Scientist: The target is a relaxase/mobilization nuclease domain-containing protein from Eubacteriales, possibly just one domain of it: MAVNKTINKRTNTHGAMRNCIEYVLRQDKTSELLTYVTGPYCHNEINYDLVYRTFLEEKKMWNKDTGRMYAHNIISWHKDEQITPEQAFEFGKEFAENWFSGFQTLVAVHKDKDHIHCHLVTNSVSYEDGRK

The starting minibinder is: MDRDSLIDAIYEKLKAALGGRDRAYAERFLAYVKKRLRDTSDDTLREILAILDSNDDDWLDYWSLIKLVFEVMAILFRSRFGKKDKKKKS

In silico complex, binder last:
Amino acid sequence: MAVNKTINKRTNTHGAMRNCIEYVLRQDKTSELLTYVTGPYCHNEINYDLVYRTFLEEKKMWNKDTGRMYAHNIISWHKDEQITPEQAFEFGKEFAENWFSGFQTLVAVHKDKDHIHCHLVTNSVSYEDGRK
Amino acid sequence: MDRDSLIDAIYEKLKAALGGRDRAYAERFLAYVKKRLRDTSDDTLREILAILDSNDDDWLDYWSLIKLVFEVMAILFRSRFGKKDKKKKS
């Protein structure tokens, strides 16, 4: 059974958001084919600087650049659950599109020795109406 | 309990759990879930209802709510995914 873990960082700042996005996208275990951003602003390529700036510009557009900057969730499957990275990616996209509807979410799949992890990094400000 | 009653019970419990979310968002998400429930076997519906019943407190903090929603969606995804993807992936 898949397990969701929400990462609660004590400092949830612009720098923490940038570092989180960079970590999630620049891991050696991340396949470029298994990365995706929900929402309207990441269309041509996915790199950490573009994703970070897109999240920041959304906050600036709505003038809500305070408080928590992002949420980080990791969905993990043990190797015995016989899920492929592609299946994990599809679930991560579906979860983000339906639970975090209206918020940009970076979805990236990592694989380690015993687990497949789907990282979800979600902007704290909605691109639809600026809600948090 | 018949199938329609199972679906209605699941829907109402999720609706109560989502009471702290934006109304338009909650309605969109609940519509998505109800559609998935209609394609779900009776045994899976009972599994989902049991999970929701074990979390009978209607107001949940954000993290408890996302954990509950995640578990429900994972079960719905596994049910649909196992049947469909195994046939497509050899």
């Amino acid at each position: 059974m898949a397990v969701n873990k929400t990462i609660n960082k004590r400092t949830n700042t612009h720098g923490a958001m940038r570092n989180c996005i960079e970590y999630v996208l620049r891991q050696d275990k991340t396949s470029e084919l298994l990365t995706y951003v929900t929402g309207p602003y990441c269309h041509n390529e996915i790199n950490y600087d573009l994703v970070y700036r897109t999240f920041l510009e959304e906050k600036k557009m709505w003038n809500k650049d305070t408080g928590r900057m992002y949420a980080h969730n990791i969905i993990s499957w043990h190797k015995d659950e016989q899920i492929t990275p592609e299946q994990a990616f599809e679930f991560g996209k579906e979860f983000a599109e339906n639970w975090f509807s209206g918020f940009q979410t970076l979805v990236a799949v990592h694989k380690d020795k015993d687990h497949i992890h789907c990282h979800l990094v979600t902007n704290s400000v909605s691109y639809e109406d600026g809600r948090k | 309990m018949d199938r329609d009653s199972l679906i209605d019970a699941i829907y109402e419990k999720l609706k109560a759990a989502l009471g702290g979310r934006d109304r338009a968002y909650a309605e969109r998400f609940l519509a998505y879930v109800k559609k998935r429930l209609r394609d779900t076997s009776d045994d899976t519906l009972r599994e989902i209802l049991a999970i929701l019943d074990s979390n009978d407190d209607d107001w949940l903090d954000y993290w408890s709510l996302i954990k509950l929603v995640f578990e429900v969606m994972a079960i719905l995804f596994r049910s649909r995914f196992g049947k469909k993807d195994k046939k497509k992936k050899s």

Colleague: Every structure and every effect on binding here comes from computation, not experiment.

Scientist: Weaker or stronger: the binder with Y32L?

Colleague: Weaker than the start, by prediction. The binder's Tyr32, on helix 2, hydrogen-bonds to the target's Glu94 and rests against both it and Asn98. Leucine has no hydroxyl to make that bond, and the variant has no reliable bound pose.

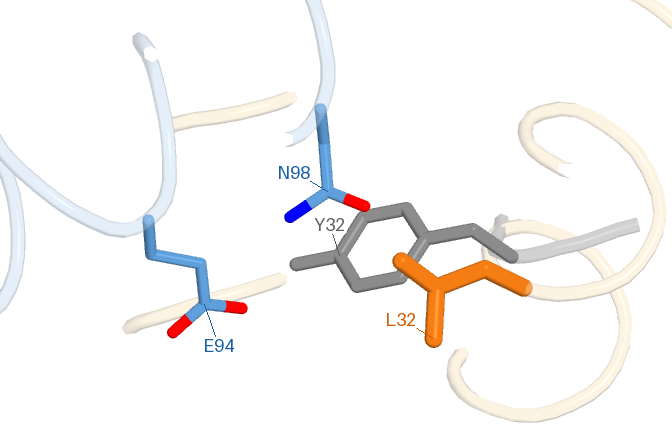
Y32L laid onto the earlier pose, with the old side chain gray, the new one orange and the target's Glu94 and Asn98 blue. The close-ups each come from a single predicted structure, whose polar contacts are dashed; the description keeps to bonds found in a majority of the models.

Scientist: Is M73L a gain or a loss for binding?

Colleague: A predicted loss. The binder's Met73, on helix 4, lies against the target's Phe91, Glu94 and Phe95. The variant's placement is uncertain, but a flexible, unbranched chain may fit beside those rings better than leucine does.

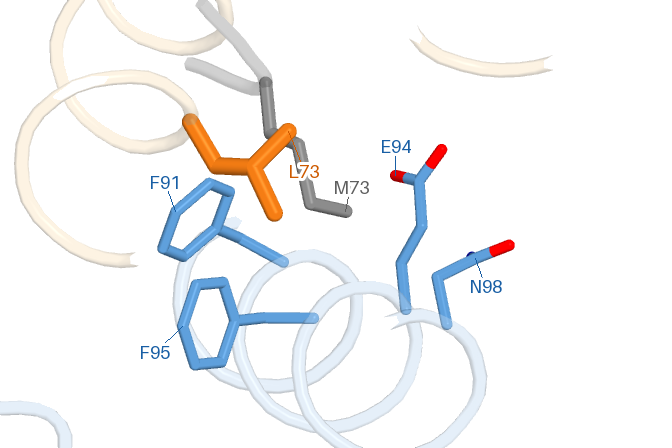
M73L with the target's Phe91, Glu94, Phe95 and Asn98.

Scientist: Does F81G outperform the current lead?

Colleague: No, it is predicted to underperform. The binder's Phe81, on helix 4, touches the target's Gln87. Glycine removes the side chain and may loosen the helix, which could explain why no dependable pose emerges.

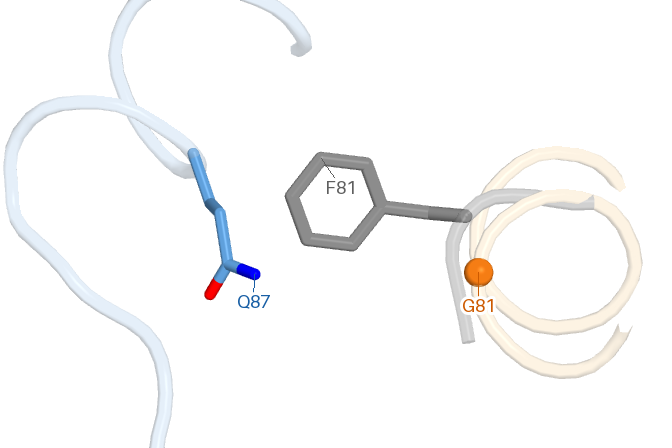
F81G laid onto the earlier pose, beside the target's Gln87.

Scientist: Weaker or stronger with V69F?

Colleague: Weaker, as modelled. The binder's Val69, on helix 4, sits against the target's Trp99. A phenyl ring may be too bulky there, though the variant's pose is too uncertain to show a clash.

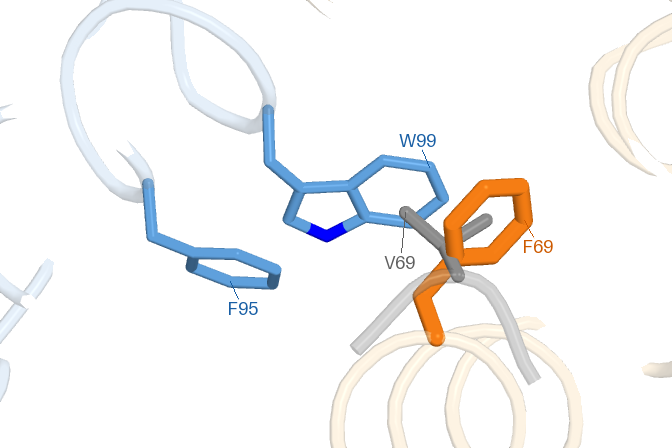
V69F with the target's Phe95 and Trp99.

Scientist: In your view, is F70N a gain or a loss?

Colleague: A computed loss. From helix 4, the binder's Phe70 reaches the target's Ala2, Val3, Asn4, Ile75, Phe91 and Phe95, a mostly nonpolar patch where strands meet a helix. A polar amide probably suits it poorly, and the variant cannot be placed reliably.

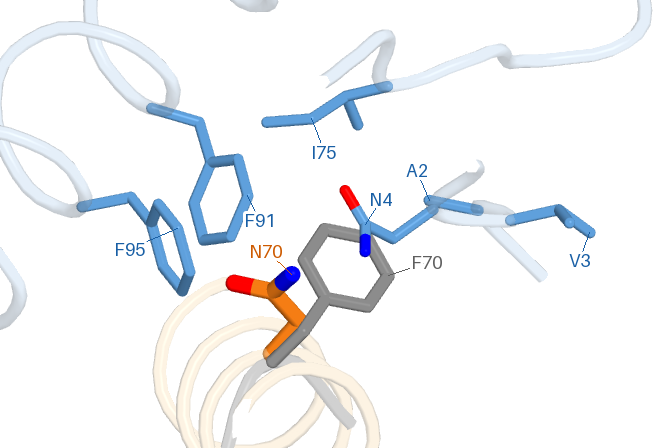
F70N laid onto the earlier pose, among the target's Asn4, Ile75, Phe91 and Phe95.

Scientist: Is it fair to say I66V beats the current lead?

Colleague: No, predicted binding is on par, so the swap is not kept. The binder's Ile66, on helix 4, touches the target's Phe95 and Trp99. The shorter valine keeps only Trp99, while the binder's Arg78 picks up the target's Met1, perhaps in compensation.

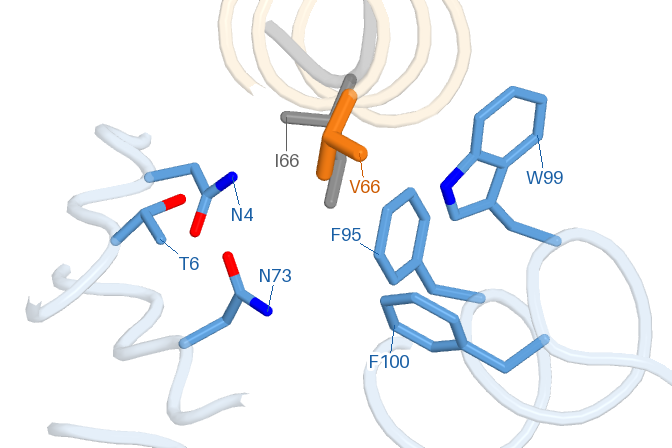
I66V with the target's Asn4, Phe95, Trp99 and nearby residues.

Scientist: Is the binder weaker or stronger with F70D?

Colleague: Predicted weaker, with no trustworthy pose. Aspartate would put a charge where the binder's ring meets the target's Ile75, Phe91 and Phe95, and stripping water from a carboxylate there is likely costly.

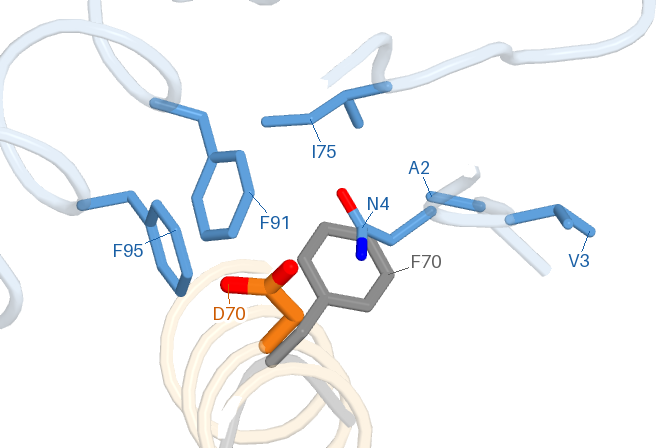
F70D laid onto the earlier pose, among the target's Asn4, Ile75, Phe91 and Phe95.

Scientist: Gain or loss for L65F?

Colleague: A loss, by prediction. The binder's Leu65, on helix 4, leans on the target's Trp99. Phenylalanine is also hydrophobic, so its size or flat shape may be the trouble, but its contacts are unresolved.

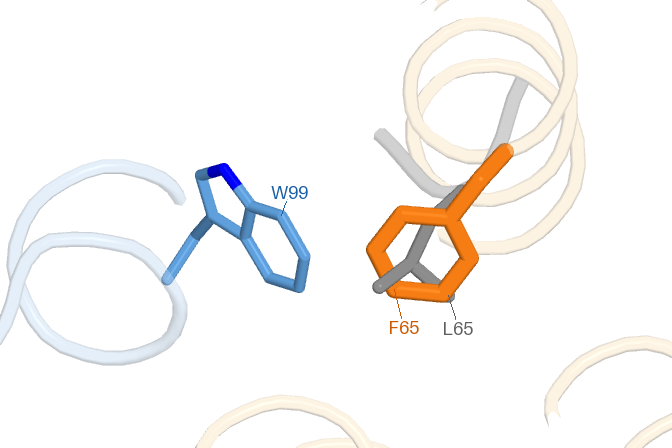
L65F beside the target's Trp99.

Scientist: Does Y32V do better than the current lead?

Colleague: No, it is computed to do worse, and its placement is unclear. Like leucine, valine lacks the ring that meets the target's Glu94 and Asn98 and the hydroxyl that bonds to Glu94. Hydrophobicity alone seems insufficient here.

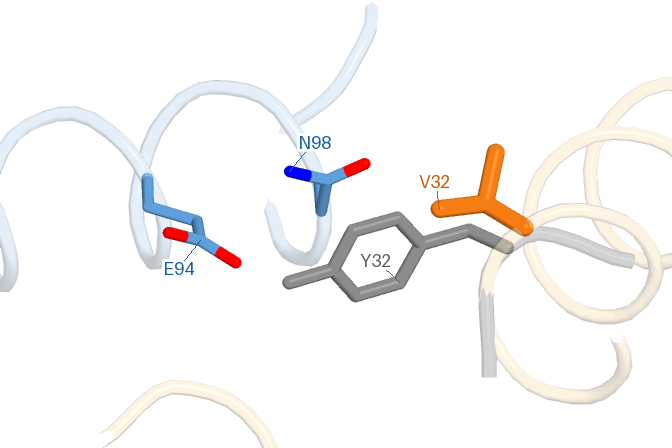
Y32V laid onto the earlier pose, with the target's Glu94 and Asn98.

Scientist: Weaker or stronger: the binder with R28L?

Colleague: Weaker, in the prediction. The binder's Arg28, on helix 2, hydrogen-bonds to the target's Ser101 and forms a salt bridge with its Glu128. Leucine can do neither, which may be why no convincing pose appears.

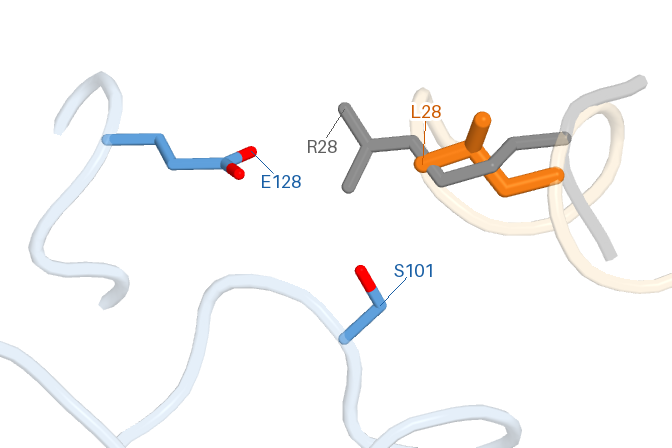
R28L laid onto the earlier pose, with the target's Ser101 and Glu128.

Scientist: Would you call F70M a gain or a loss?

Colleague: A modelled loss, without a reliable pose. Methionine is nonpolar, like the ring it replaces against the target's Ile75, Phe91 and Phe95, so shape or rigidity presumably matters too.

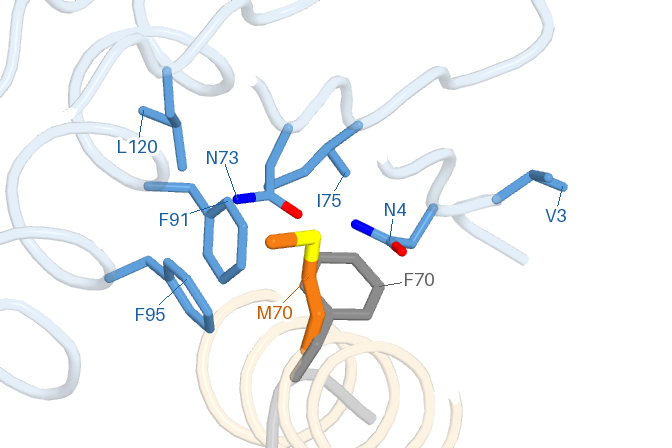
F70M with the target's Ile75, Phe91, Phe95 and nearby residues.

Scientist: Does R80H outperform the current lead?

Colleague: No, it is expected to underperform. The binder's Arg80, on helix 4, makes a salt bridge to the target's Glu94. Histidine is shorter and mostly neutral, so it probably cannot keep that pairing, though the variant's pose is uncertain.

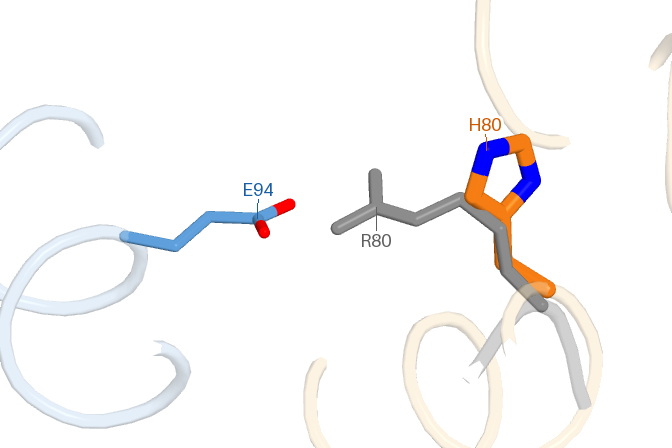
R80H laid onto the earlier pose, beside the target's Glu94.

Scientist: Weaker or stronger with L65K?

Colleague: Predicted weaker, with no clear placement. A long, charged chain replaces the binder's leucine against the target's Trp99. Taken with L65F, this suggests the spot prefers a medium-sized aliphatic residue.

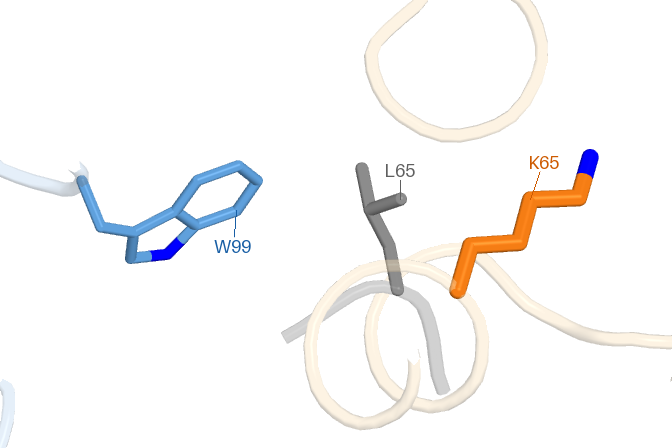
L65K laid onto the earlier pose, beside the target's Trp99.

Scientist: Is F81S a gain or a loss?

Colleague: A computed loss, so the starting design remains the current lead. Serine, like glycine, may be too small to replace the ring against the target's Gln87, but there is no dependable pose to confirm that.

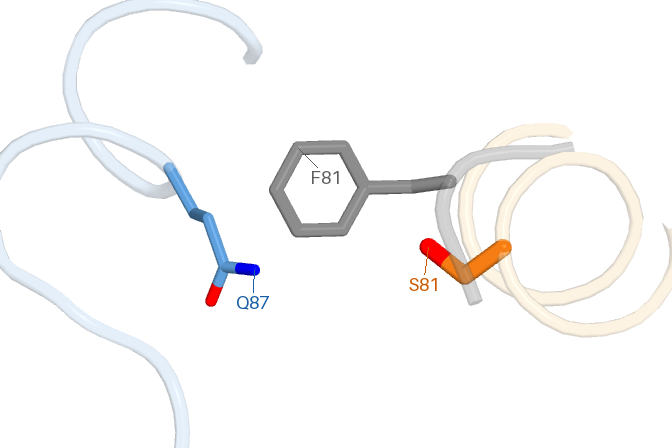
F81S laid onto the earlier pose, beside the target's Gln87.

Scientist: Weaker or stronger: the binder with Y25R?

Colleague: Stronger, by prediction, and it becomes the current lead. The binder's Tyr25, on helix 2, lies against the target's Trp99 and hydrogen-bonds to its backbone. Arginine, with a long stem and a hydrogen-donating tip, does both too, so the contacts do not explain the gain.

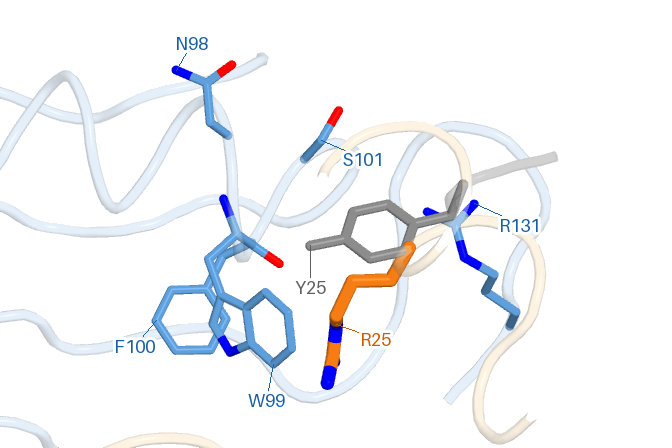
Y25R with the target's Asn98, Trp99, Phe100, Ser101 and Arg131.

Scientist: On top of Y25R, is F70V a gain or a loss?

Colleague: A predicted gain, and it is kept. Valine lets go of the target's Val3 but holds Ala2, Asn4, Ile75, Phe91 and Phe95. The binder's Ile66 and Glu71 gain the target's Asn4 and Met1 respectively, while the binder's Met73 loses the target's Glu94. A compact nonpolar side chain may let helix 4 settle differently. Asparagine, aspartate and methionine come in rounds without Y25R, so comparison with them is imperfect.

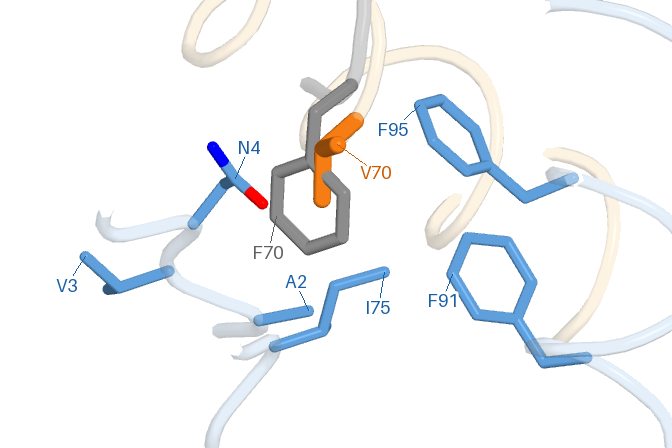
F70V among the target's Ala2, Val3, Asn4, Ile75, Phe91 and Phe95.

Scientist: Does adding I66T improve on the current lead, Y25R/F70V?

Colleague: No, it is predicted to underperform and is dropped. In this lead, the binder's Ile66 touches the target's Asn4 and Trp99. Threonine trades that packing for a hydrogen bond to Trp99, and the binder's Met73 regains the target's Glu94. Apparently neither repays the lost nonpolar contact.

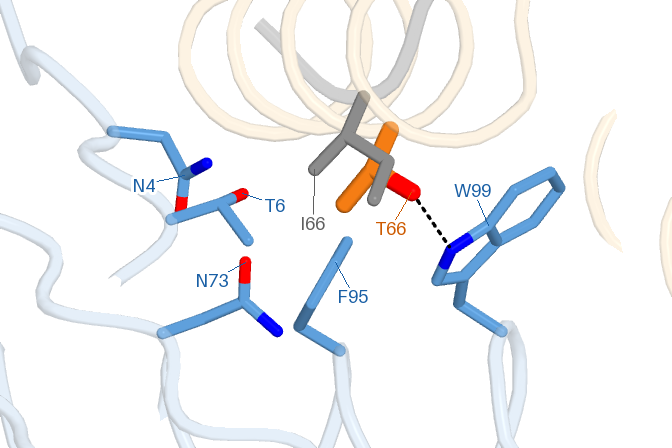
I66T with the target's Asn4, Thr6, Asn73, Phe95 and Trp99.

Scientist: Weaker or stronger with E71K?

Colleague: Stronger, as modelled, and it joins the current lead. The binder's residue 71, on helix 4, touches the target's Met1 either way, and the binder's Met73 again meets the target's Glu94. The charge reversal may improve the wider electrostatics, but no new salt bridge appears to account for it.

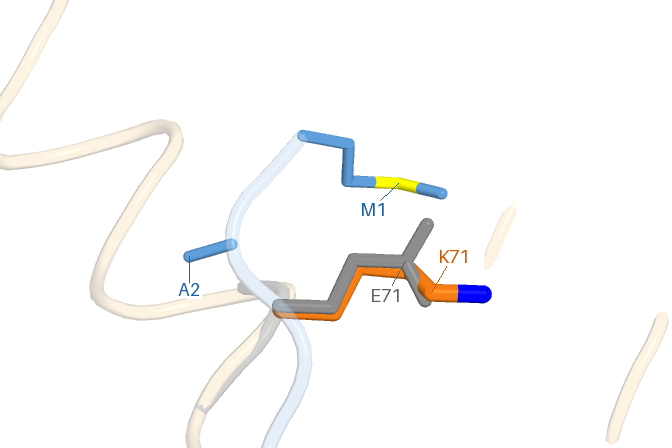
E71K beside the target's Met1 and Ala2.

Scientist: Is F29L a gain or a loss against Y25R/F70V/E71K?

Colleague: A computed gain, and it is kept. The binder's Phe29, on helix 2, touches only the target's Trp99 in that lead, while leucine meets Asn98 as well. The binder's Tyr62 gains a hydrogen bond to the target's Trp99, and the binder's Leu18 loses touch with that residue. The binder's Arg28 gives up its bonds to the target's Ser101 and Glu128, instead resting on Ser101 and bonding to the backbone of Asn98. The smaller side chain may let its neighbours fit more snugly around the tryptophan.

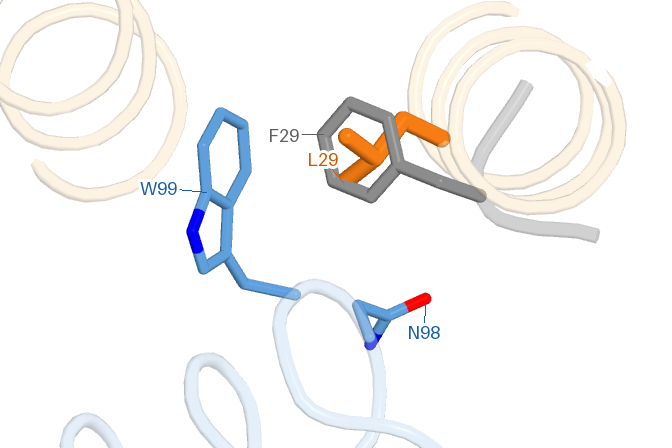
F29L with the target's Asn98 and Trp99.

Scientist: Which design is best overall?

Colleague: Y25R/F29L/F70V/E71K, which is predicted to bind far better than the start and has a confidently modelled interface: MDRDSLIDAIYEKLKAALGGRDRARAERLLAYVKKRLRDTSDDTLREILAILDSNDDDWLDYWSLIKLVVKVMAILFRSRFGKKDKKKKS

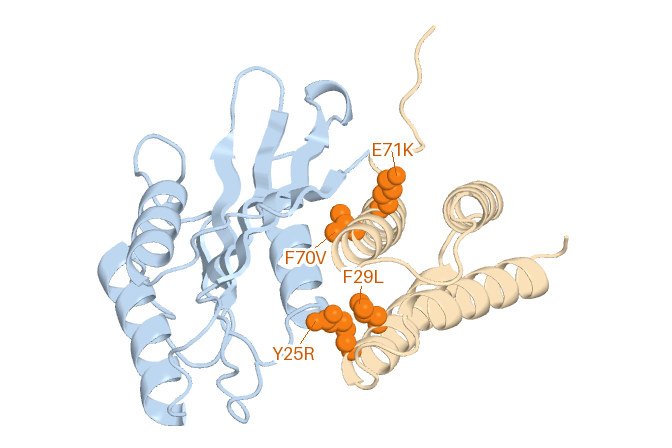
The whole final complex, with the target pale blue, the binder pale orange and the side chains changed by Y25R/F29L/F70V/E71K as orange spheres.

Scientist: What does this target want from a binder?

Colleague: The predictions favor a close-fitting collar around the target's Trp99: aliphatic side chains from the binder's Leu29, Leu65, Ile66 and Val69, plus hydrogen bonds from its Arg25 and Tyr62. Valine is tolerated at binder position 66.

They also favor nonpolar cover for the target's Ile75, Phe91 and Phe95, shared among the binder's compact Val70, flexible Met73, Ala74 and Phe77. On the polar side, they favor the binder's Tyr32 and Arg80 holding the target's Glu94, its Arg28 beside the target's Asn98 and Ser101, and its Lys71 by the target's Met1.

In the binder, they disfavor phenylalanine at 65 or 69, lysine at 65, threonine at 66, asparagine, aspartate or methionine at 70, and leucine at 73. The same goes for shortening the side chains at 28, 32, 80 or 81, although Phe81 makes no contact in the final model. Most of those variants lack a reliable pose, so the reasons remain inferences.